A nanobody against a Bradyrhizobium cupin domain protein

The binder covers a patch of strands and adjoining loops on a cupin type-2 domain-containing protein from Bradyrhizobium. This surface mixes hydrophobic side chains with threonines, glycines and a few charged residues. None of these binders has been made or assayed, so every structure and binding effect is a prediction.

Target sequence: MKWCLGVLIAGVLISAASAQDSPFRKELKRADLSGTNMEVITSINEIKPGDSSALHVHHGEESFYVVSGGTIELPDGKQVPFPTGTTGINRRDVPHGAFKVVGDKPIVYLSTHIVDKGVPLYDTPK

Starting nanobody (VHH): QVQLVESGGGLVQAGGSLRLSCVVSGSISSFSDVGWYRQAPGKQRELVAAILFTGYAYYVDSVKGRFTISKDNAKKTVYLQMNSLKPEDTADYFCNLLIYGVNSREVWGQGTQVTVSS

Backbone model:
């Protein structure tokens, strides 16, 4: 049972709410965004083949750049390239993630979050 | 270059329905999000609904259960079915395409006006 696995402590923060909000994210820098009640967080993220990014939201924008690309598998099983140099912006409270890394190498990306202070960086949709 | 052309807006009574269409010209990357935004006079543009490149459909709370986003890749068309319309839904509606990849970018249509009268 899940309780027998000692997972009760997580109480549902579904594995996604692991230490530092994601098992794949390493925080590099953090500072207040001047003149606001928001903060800037820069992280490096590494997702190895076989691991999955869960569907999640942030309470602010996330900018990202793929440092070392690879291939991802979508929830419907379709595999698509996620190449080096890919950039994007995940908007406040819009869900994203929900892919599995496949192939023979990790996907590594740099992310900068500009988000509300005092709330978890990762949250579940709805 | 990718261009988006919305159609299907118009005047409708409260409680009525409209279906917006967004025809995408040019190539559509499968690595893209499609969405509908709206902007009422004097307001900021707000996201209404999106289909993420993962296939996940997202709706803002005020339209859940009333609006449905869909796409037809063969016709290169994104739809917004709007049911149980309210005067508060009155706005310009814009189709949006967020293309990921090395040349990632965001493309907007010119909009189509929806007016819901009581």
């Amino acid at each position: 049972m899940k309780w027998c696995l000692g997972v009760l402590i997580a109480g549902v923060l579904i594995s996604a709410a692991s230490a530092q909000d994601s098992p794949f994210r390493k925080e590099l820098k953090r500072a207040d965004l001047s003149g606001t009640n928001m903060e800037v967080i820069t992280s490096i993220n590494e997702i190895k083949p076989g691991d999955s990014s869960a569907l999640h939201v942030h309470h602010g924008e996330e900018s990202f750049y793929v440092v070392s690309g690879g291939t991802i598998e979508l929830p419907d099983g379709k595999q698509v390239p996620f190449p080096t140099g890919t950039t994007g912006i995940n908007r406040r409270d819009v869900p994203h993630g929900a892919f599995k890394v496949v192939g023979d190498k990790p996907i590594v990306y740099l992310s900068t979050h500009i988000v509300d202070k005092g709330v978890p960086l990762y949250d579940t949709p709805k | 270059q990718v261009q988006l052309v919305e159609s299907g807006g118009g005047l409708v009574q409260a409680g009525g329905s409209l279906r917006l269409s967004c025809v995408v010209s040019g190539s559509i990357s499968s690595f893209s999000d499609v969405g509908w935004y709206r902007q009422a006079p004097g307001k900021q543009r707000e996201l209404v609904a999106a289909i993420l490149f993962t296939g996940y459909a997202y709706y803002v709370d005020s339209v859940k259960g009333r609006f449905t986003i869909s796409k037809d890749n063969a016709k290169k068309t994104v739809y917004l079915q709007m049911n149980s319309l309210k005067p508060e839904d009155t706005a310009d509606y814009f189709c949006n395409l967020l293309i990921y990849g090395v040349n990632s970018r965001e493309v907007w249509g010119q909009g189509t006006q929806v007016t819901v009268s009581s």

Numbering runs sequentially along each chain and follows no antibody scheme. Mutations are always in the binder, and target residues are labelled as such. Each variant is built on the running best and compared with it.

L52→F, in CDR2, underperforms in silico. The leucine rests against target P95, whereas the phenylalanine variant yields no reliable model of the complex. The ring may be too bulky for the space beside this loop. The starting design remains the running best.

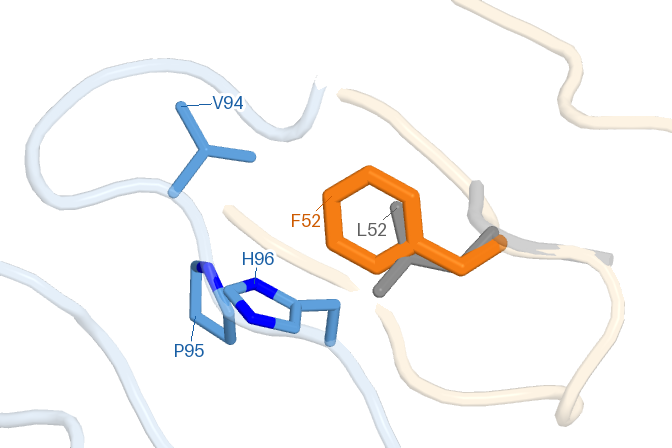
L52→F beside target V94, P95 and H96, with the old side chain in gray, the new one in orange and target residues in blue. In every panel, a dashed line is a polar contact in that particular model; the discussion ignores those that don't recur across predictions.

F31→L, in CDR1, is predicted to boost binding. The phenylalanine lies against target F82 and T86; leucine keeps F82 and trades T86 for V80. A branched aliphatic side chain seems to suit this hydrophobic pair better. L31 is carried forward.

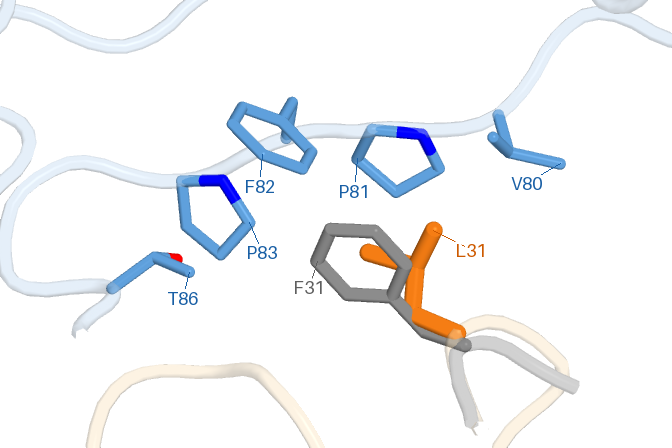
F31→L with target V80, F82 and T86.

With S32→Y + V102→T, computed binding goes up. CDR1 position 32 makes no consistent contact before or after, and CDR3 position 102 only grazes target T84, G85 and T86 either way. The contacts do not explain the gain. Both mutations join the running best.

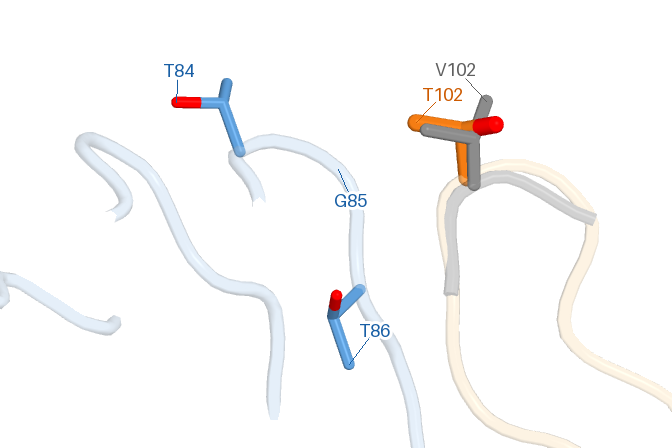
V102→T near target T84, G85 and T86.

Y58→R, in CDR2, is expected to hurt badly. The tyrosine sits on target V94 and P95, and with arginine the binder cannot be placed with confidence. A flexible, charged side chain is probably a poor substitute for a broad ring on this nonpolar spot. Y58 stays.

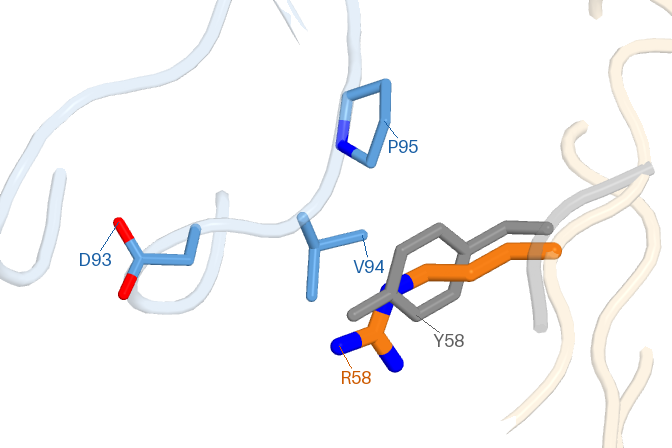
Y58→R beside target D93, V94 and P95.

Y100→F + G101→S + S104→R, all in CDR3, is predicted to diminish binding. F100 keeps the tyrosine's contacts with target F64 and T86 and adds F82, while binder I99 also reaches F64. However, S101 brushes only target T87, where glycine skimmed a longer stretch, and R104 loses the serine's hydrogen bonds to that threonine's side chain and backbone. Binder Y58 also leaves target V94. The lost hydrogen bonds are a plausible cause, though no mutation is isolated. The variant is dropped.

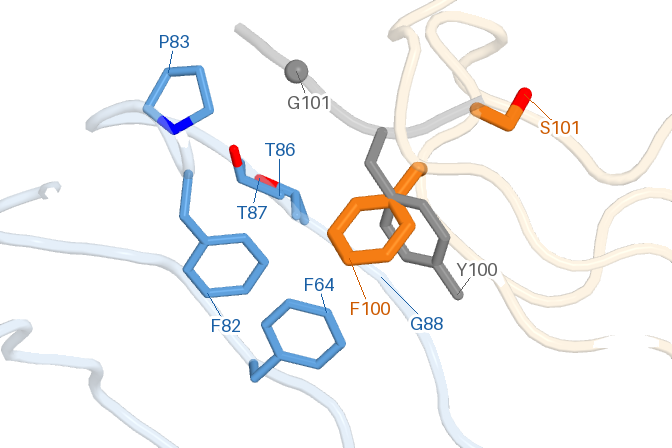
Y100→F + G101→S with target F64, F82, T86 and T87.

F53→G + G101→A + S104→Q underperforms severely in silico. Beforehand, F53 in CDR2 covers target I72, L74 and F82, G101 lies close to the target strand, and S104 hydrogen-bonds to target T87. Afterwards there is no dependable binding geometry. Removing the ring from its hydrophobic patch or crowding the strand could each be responsible. The running best is unchanged.

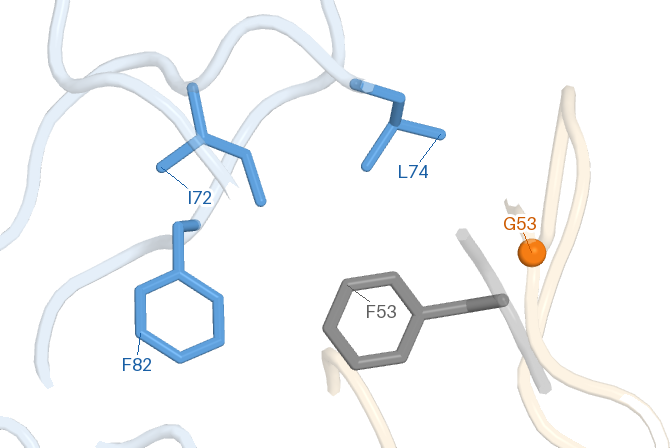
F53→G with target I72, L74 and F82.

L52→T + A57→I, both in CDR2, is predicted to be helpful. Position 52 goes from lightly touching target P95 and H96 to lightly touching V94 and P95, and position 57 has no stable contact in either form. The clearer changes lie elsewhere. Binder Y56 moves from target P95 to A98, binder Y100 moves from target T86 to G88, and binder G101 gains a backbone-to-backbone hydrogen bond with target T87. The pair may act indirectly, by reseating the binder. Both mutations are kept.

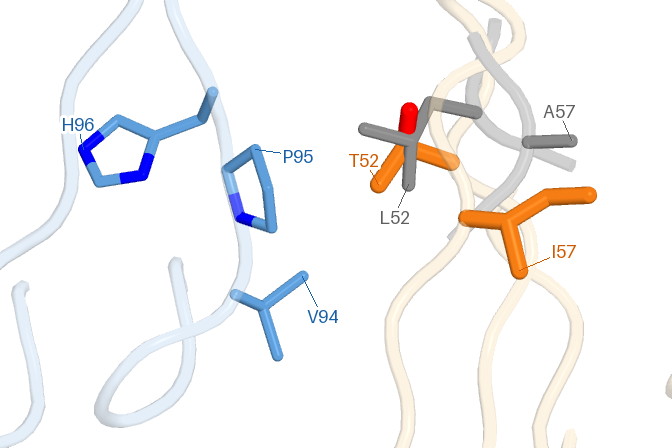
L52→T + A57→I near target V94, P95 and H96.

After Y100→N + T102→R, computed binding goes down sharply. The tyrosine contacts target F64 and G88 and hydrogen-bonds to the backbone of target I89; asparagine retains only G88. R102 leaves target G85 for P83 and a hydrogen bond to the T84 backbone. Binder G101 gains a further bond to target T87, but binder L31 loses target V80. The new polar contacts apparently fail to make up for the lost hydrophobic ones. Neither mutation is kept.

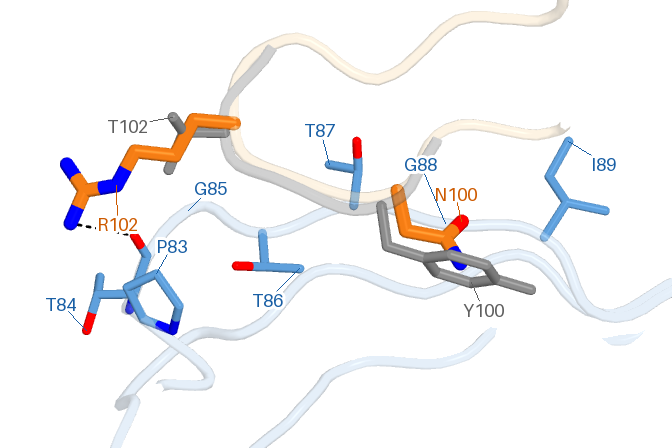
Y100→N + T102→R along target P83, T84, G85, G88 and I89.

F53→L + Y58→H is predicted to be very harmful. The phenylalanine presses on target L74, while leucine only skims I72 and L74. Histidine keeps target V94 and P95 but gives up the tyrosine's contact with D93. Binder Y56 slips from target A98 back to P95, and CDR3 loses both its backbone pairing with target T87 and its contact with target G85. Shrinking these CDR2 side chains seems to unsettle the wider interface, and the variant is set aside.

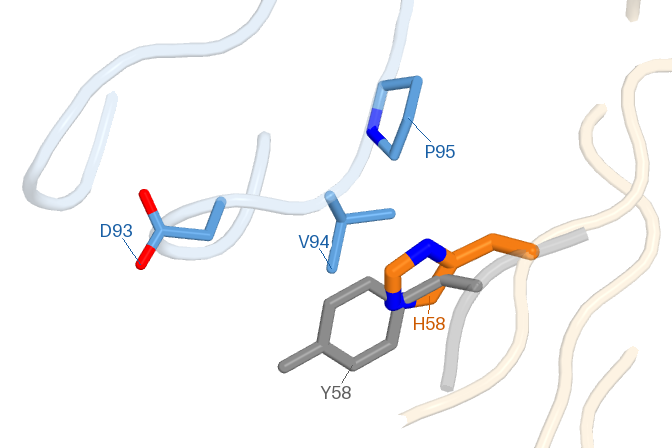
Y58→H beside target D93, V94 and P95.

L98→P + E106→Y, in CDR3, is expected to hurt a great deal. L98 lightly touches target I89 and R91, and E106 forms a salt bridge with R91; neither replacement holds a contact. Framework Y37 also loses its hydrogen bond to that arginine, and binder Y56 and Y58 lose target A98 and D93, respectively. New hydrogen bonds to target N90 and T87 do not compensate. Leaving the arginine without partners is a likely cost, and proline may also distort the backbone. L98 and E106 stay.

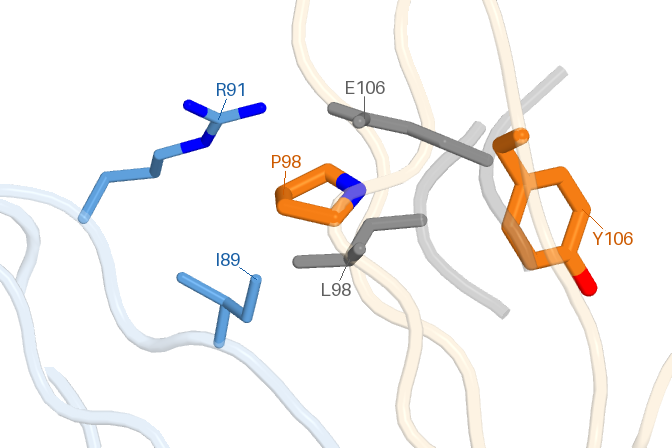
L98→P + E106→Y with target I89 and R91.

Y100→I + T102→V outperforms the running best in silico. Isoleucine keeps target F64 while giving up G88 and the hydrogen bond to the I89 backbone. Valine, the original residue at 102, keeps target G85 and adds P83. Nonpolar contact with F64 may matter more than the tyrosine's hydrogen bond, although the valine could account for the gain. Both are carried forward.

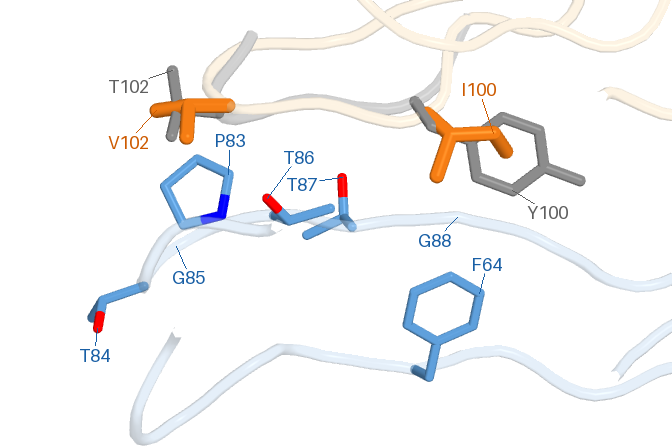
Y100→I + T102→V with target F64, P83, G85 and G88.

V34→I + T52→S + V102→P is predicted to diminish binding greatly. CDR1 position 34 stays clear of the target, S52 keeps a faint touch on target P95 but not V94, and P102 meets target P83 and G85 as valine does. Such small differences do not explain the loss, which may come from altered loop shape or packing within the binder. All three are discarded.

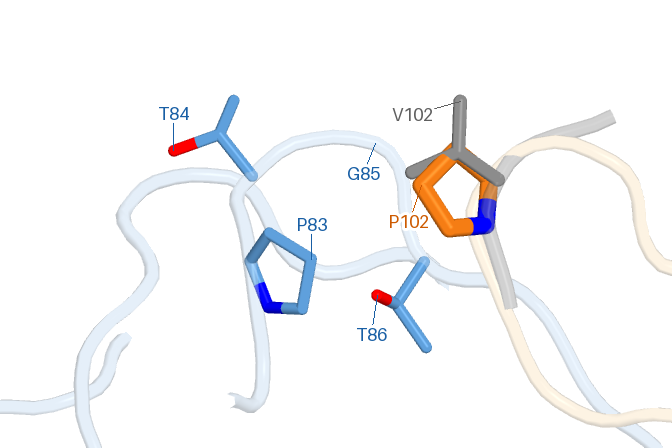
V102→P along target P83, T84, G85 and T86.

Y56→F + I57→Y + I100→T is expected to help. F56 covers target L55, P95 and A98 just as tyrosine does, suggesting that the hydroxyl is dispensable on this nonpolar surface. Position 57 still only grazes target P95. T100 keeps target F64 and adds F82, so a small branched side chain can serve here even with a polar group. The credit cannot be divided, and all three enter the running best.

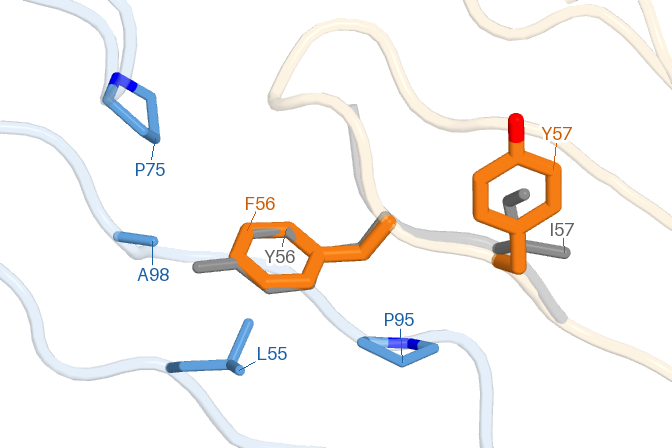
Y56→F + I57→Y with target L55, P95 and A98.

With L31→Y + Y58→H, computed binding goes down steeply. Y31 keeps target V80 and hydrogen-bonds to the P81 backbone, but loses F82. H58 keeps target D93 and V94, adding P95 and a hydrogen bond to the D93 backbone, while binder L98 gains target R91. The added contacts do not account for the result. Losing F82 may matter, and H58 also features in an earlier large loss, but it is never tested alone. The variant is dropped.

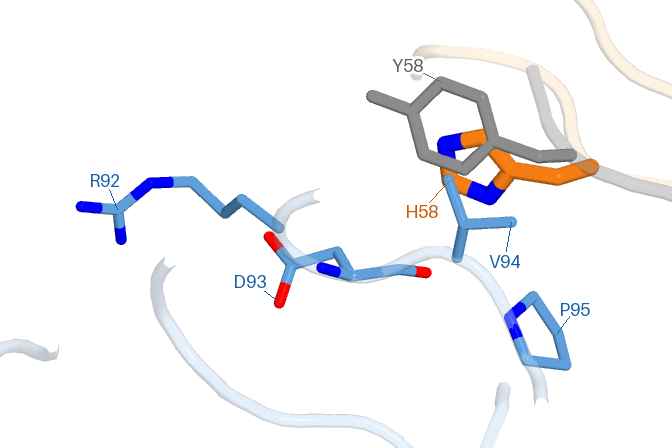
Y58→H beside target R92, D93, V94 and P95.

Y57→M + L98→K + S104→D is predicted to be strongly harmful. In the running best, Y57 brushes target P95, L98 rests on target I89, and S104 hydrogen-bonds to target T87. The variant gives no trustworthy complex. Lysine puts a positive charge near target I89 and R91, which may be unfavorable, and aspartate may not reproduce the serine's bond. None is kept.

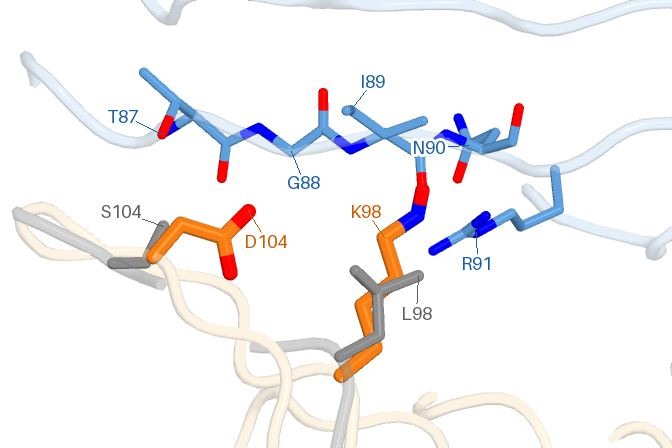
L98→K + S104→D along target T87, I89 and R91.

The best design overall is the one produced by Y56→F + I57→Y + I100→T. Relative to the start it carries F31→L + S32→Y + L52→T + Y56→F + A57→Y + Y100→T. It far outperforms the start in silico, and its interface is modelled with confidence.

Final nanobody: QVQLVESGGGLVQAGGSLRLSCVVSGSISSLYDVGWYRQAPGKQRELVAAITFTGFYYYVDSVKGRFTISKDNAKKTVYLQMNSLKPEDTADYFCNLLITGVNSREVWGQGTQVTVSS

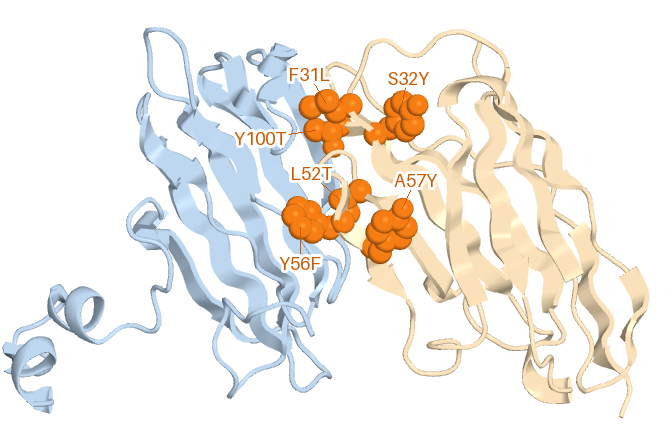
The final complex, with the target in pale blue, the binder in pale orange and side chains that differ from the start as orange spheres.

Against this target, the predictions favor hydrophobic coverage from CDR1 and CDR2. That means leucine at 31 on target V80 and F82, and aromatic rings at 53 on target L74, at 56 on target L55, P95 and A98, and at 58, as tyrosine, on target D93 and V94. In CDR3 they favor a compact branched residue at 100 against target F64 and F82, valine at 102 over target G85, and G101 and S104 hydrogen-bonding to target T87. Binder L98 covers target I89, while framework Y37 and L47 meet target R91. E106 is retained, although its salt bridge is not among the final contacts.

The predictions disfavor phenylalanine at 52 and arginine at 58, each tested alone. With less certainty, since these changes came in combinations, they also argue against shrinking F53, histidine at 58, replacing G101 or S104, proline in CDR3, lysine at 98, and trading hydrophobic contact for extra hydrogen bonds.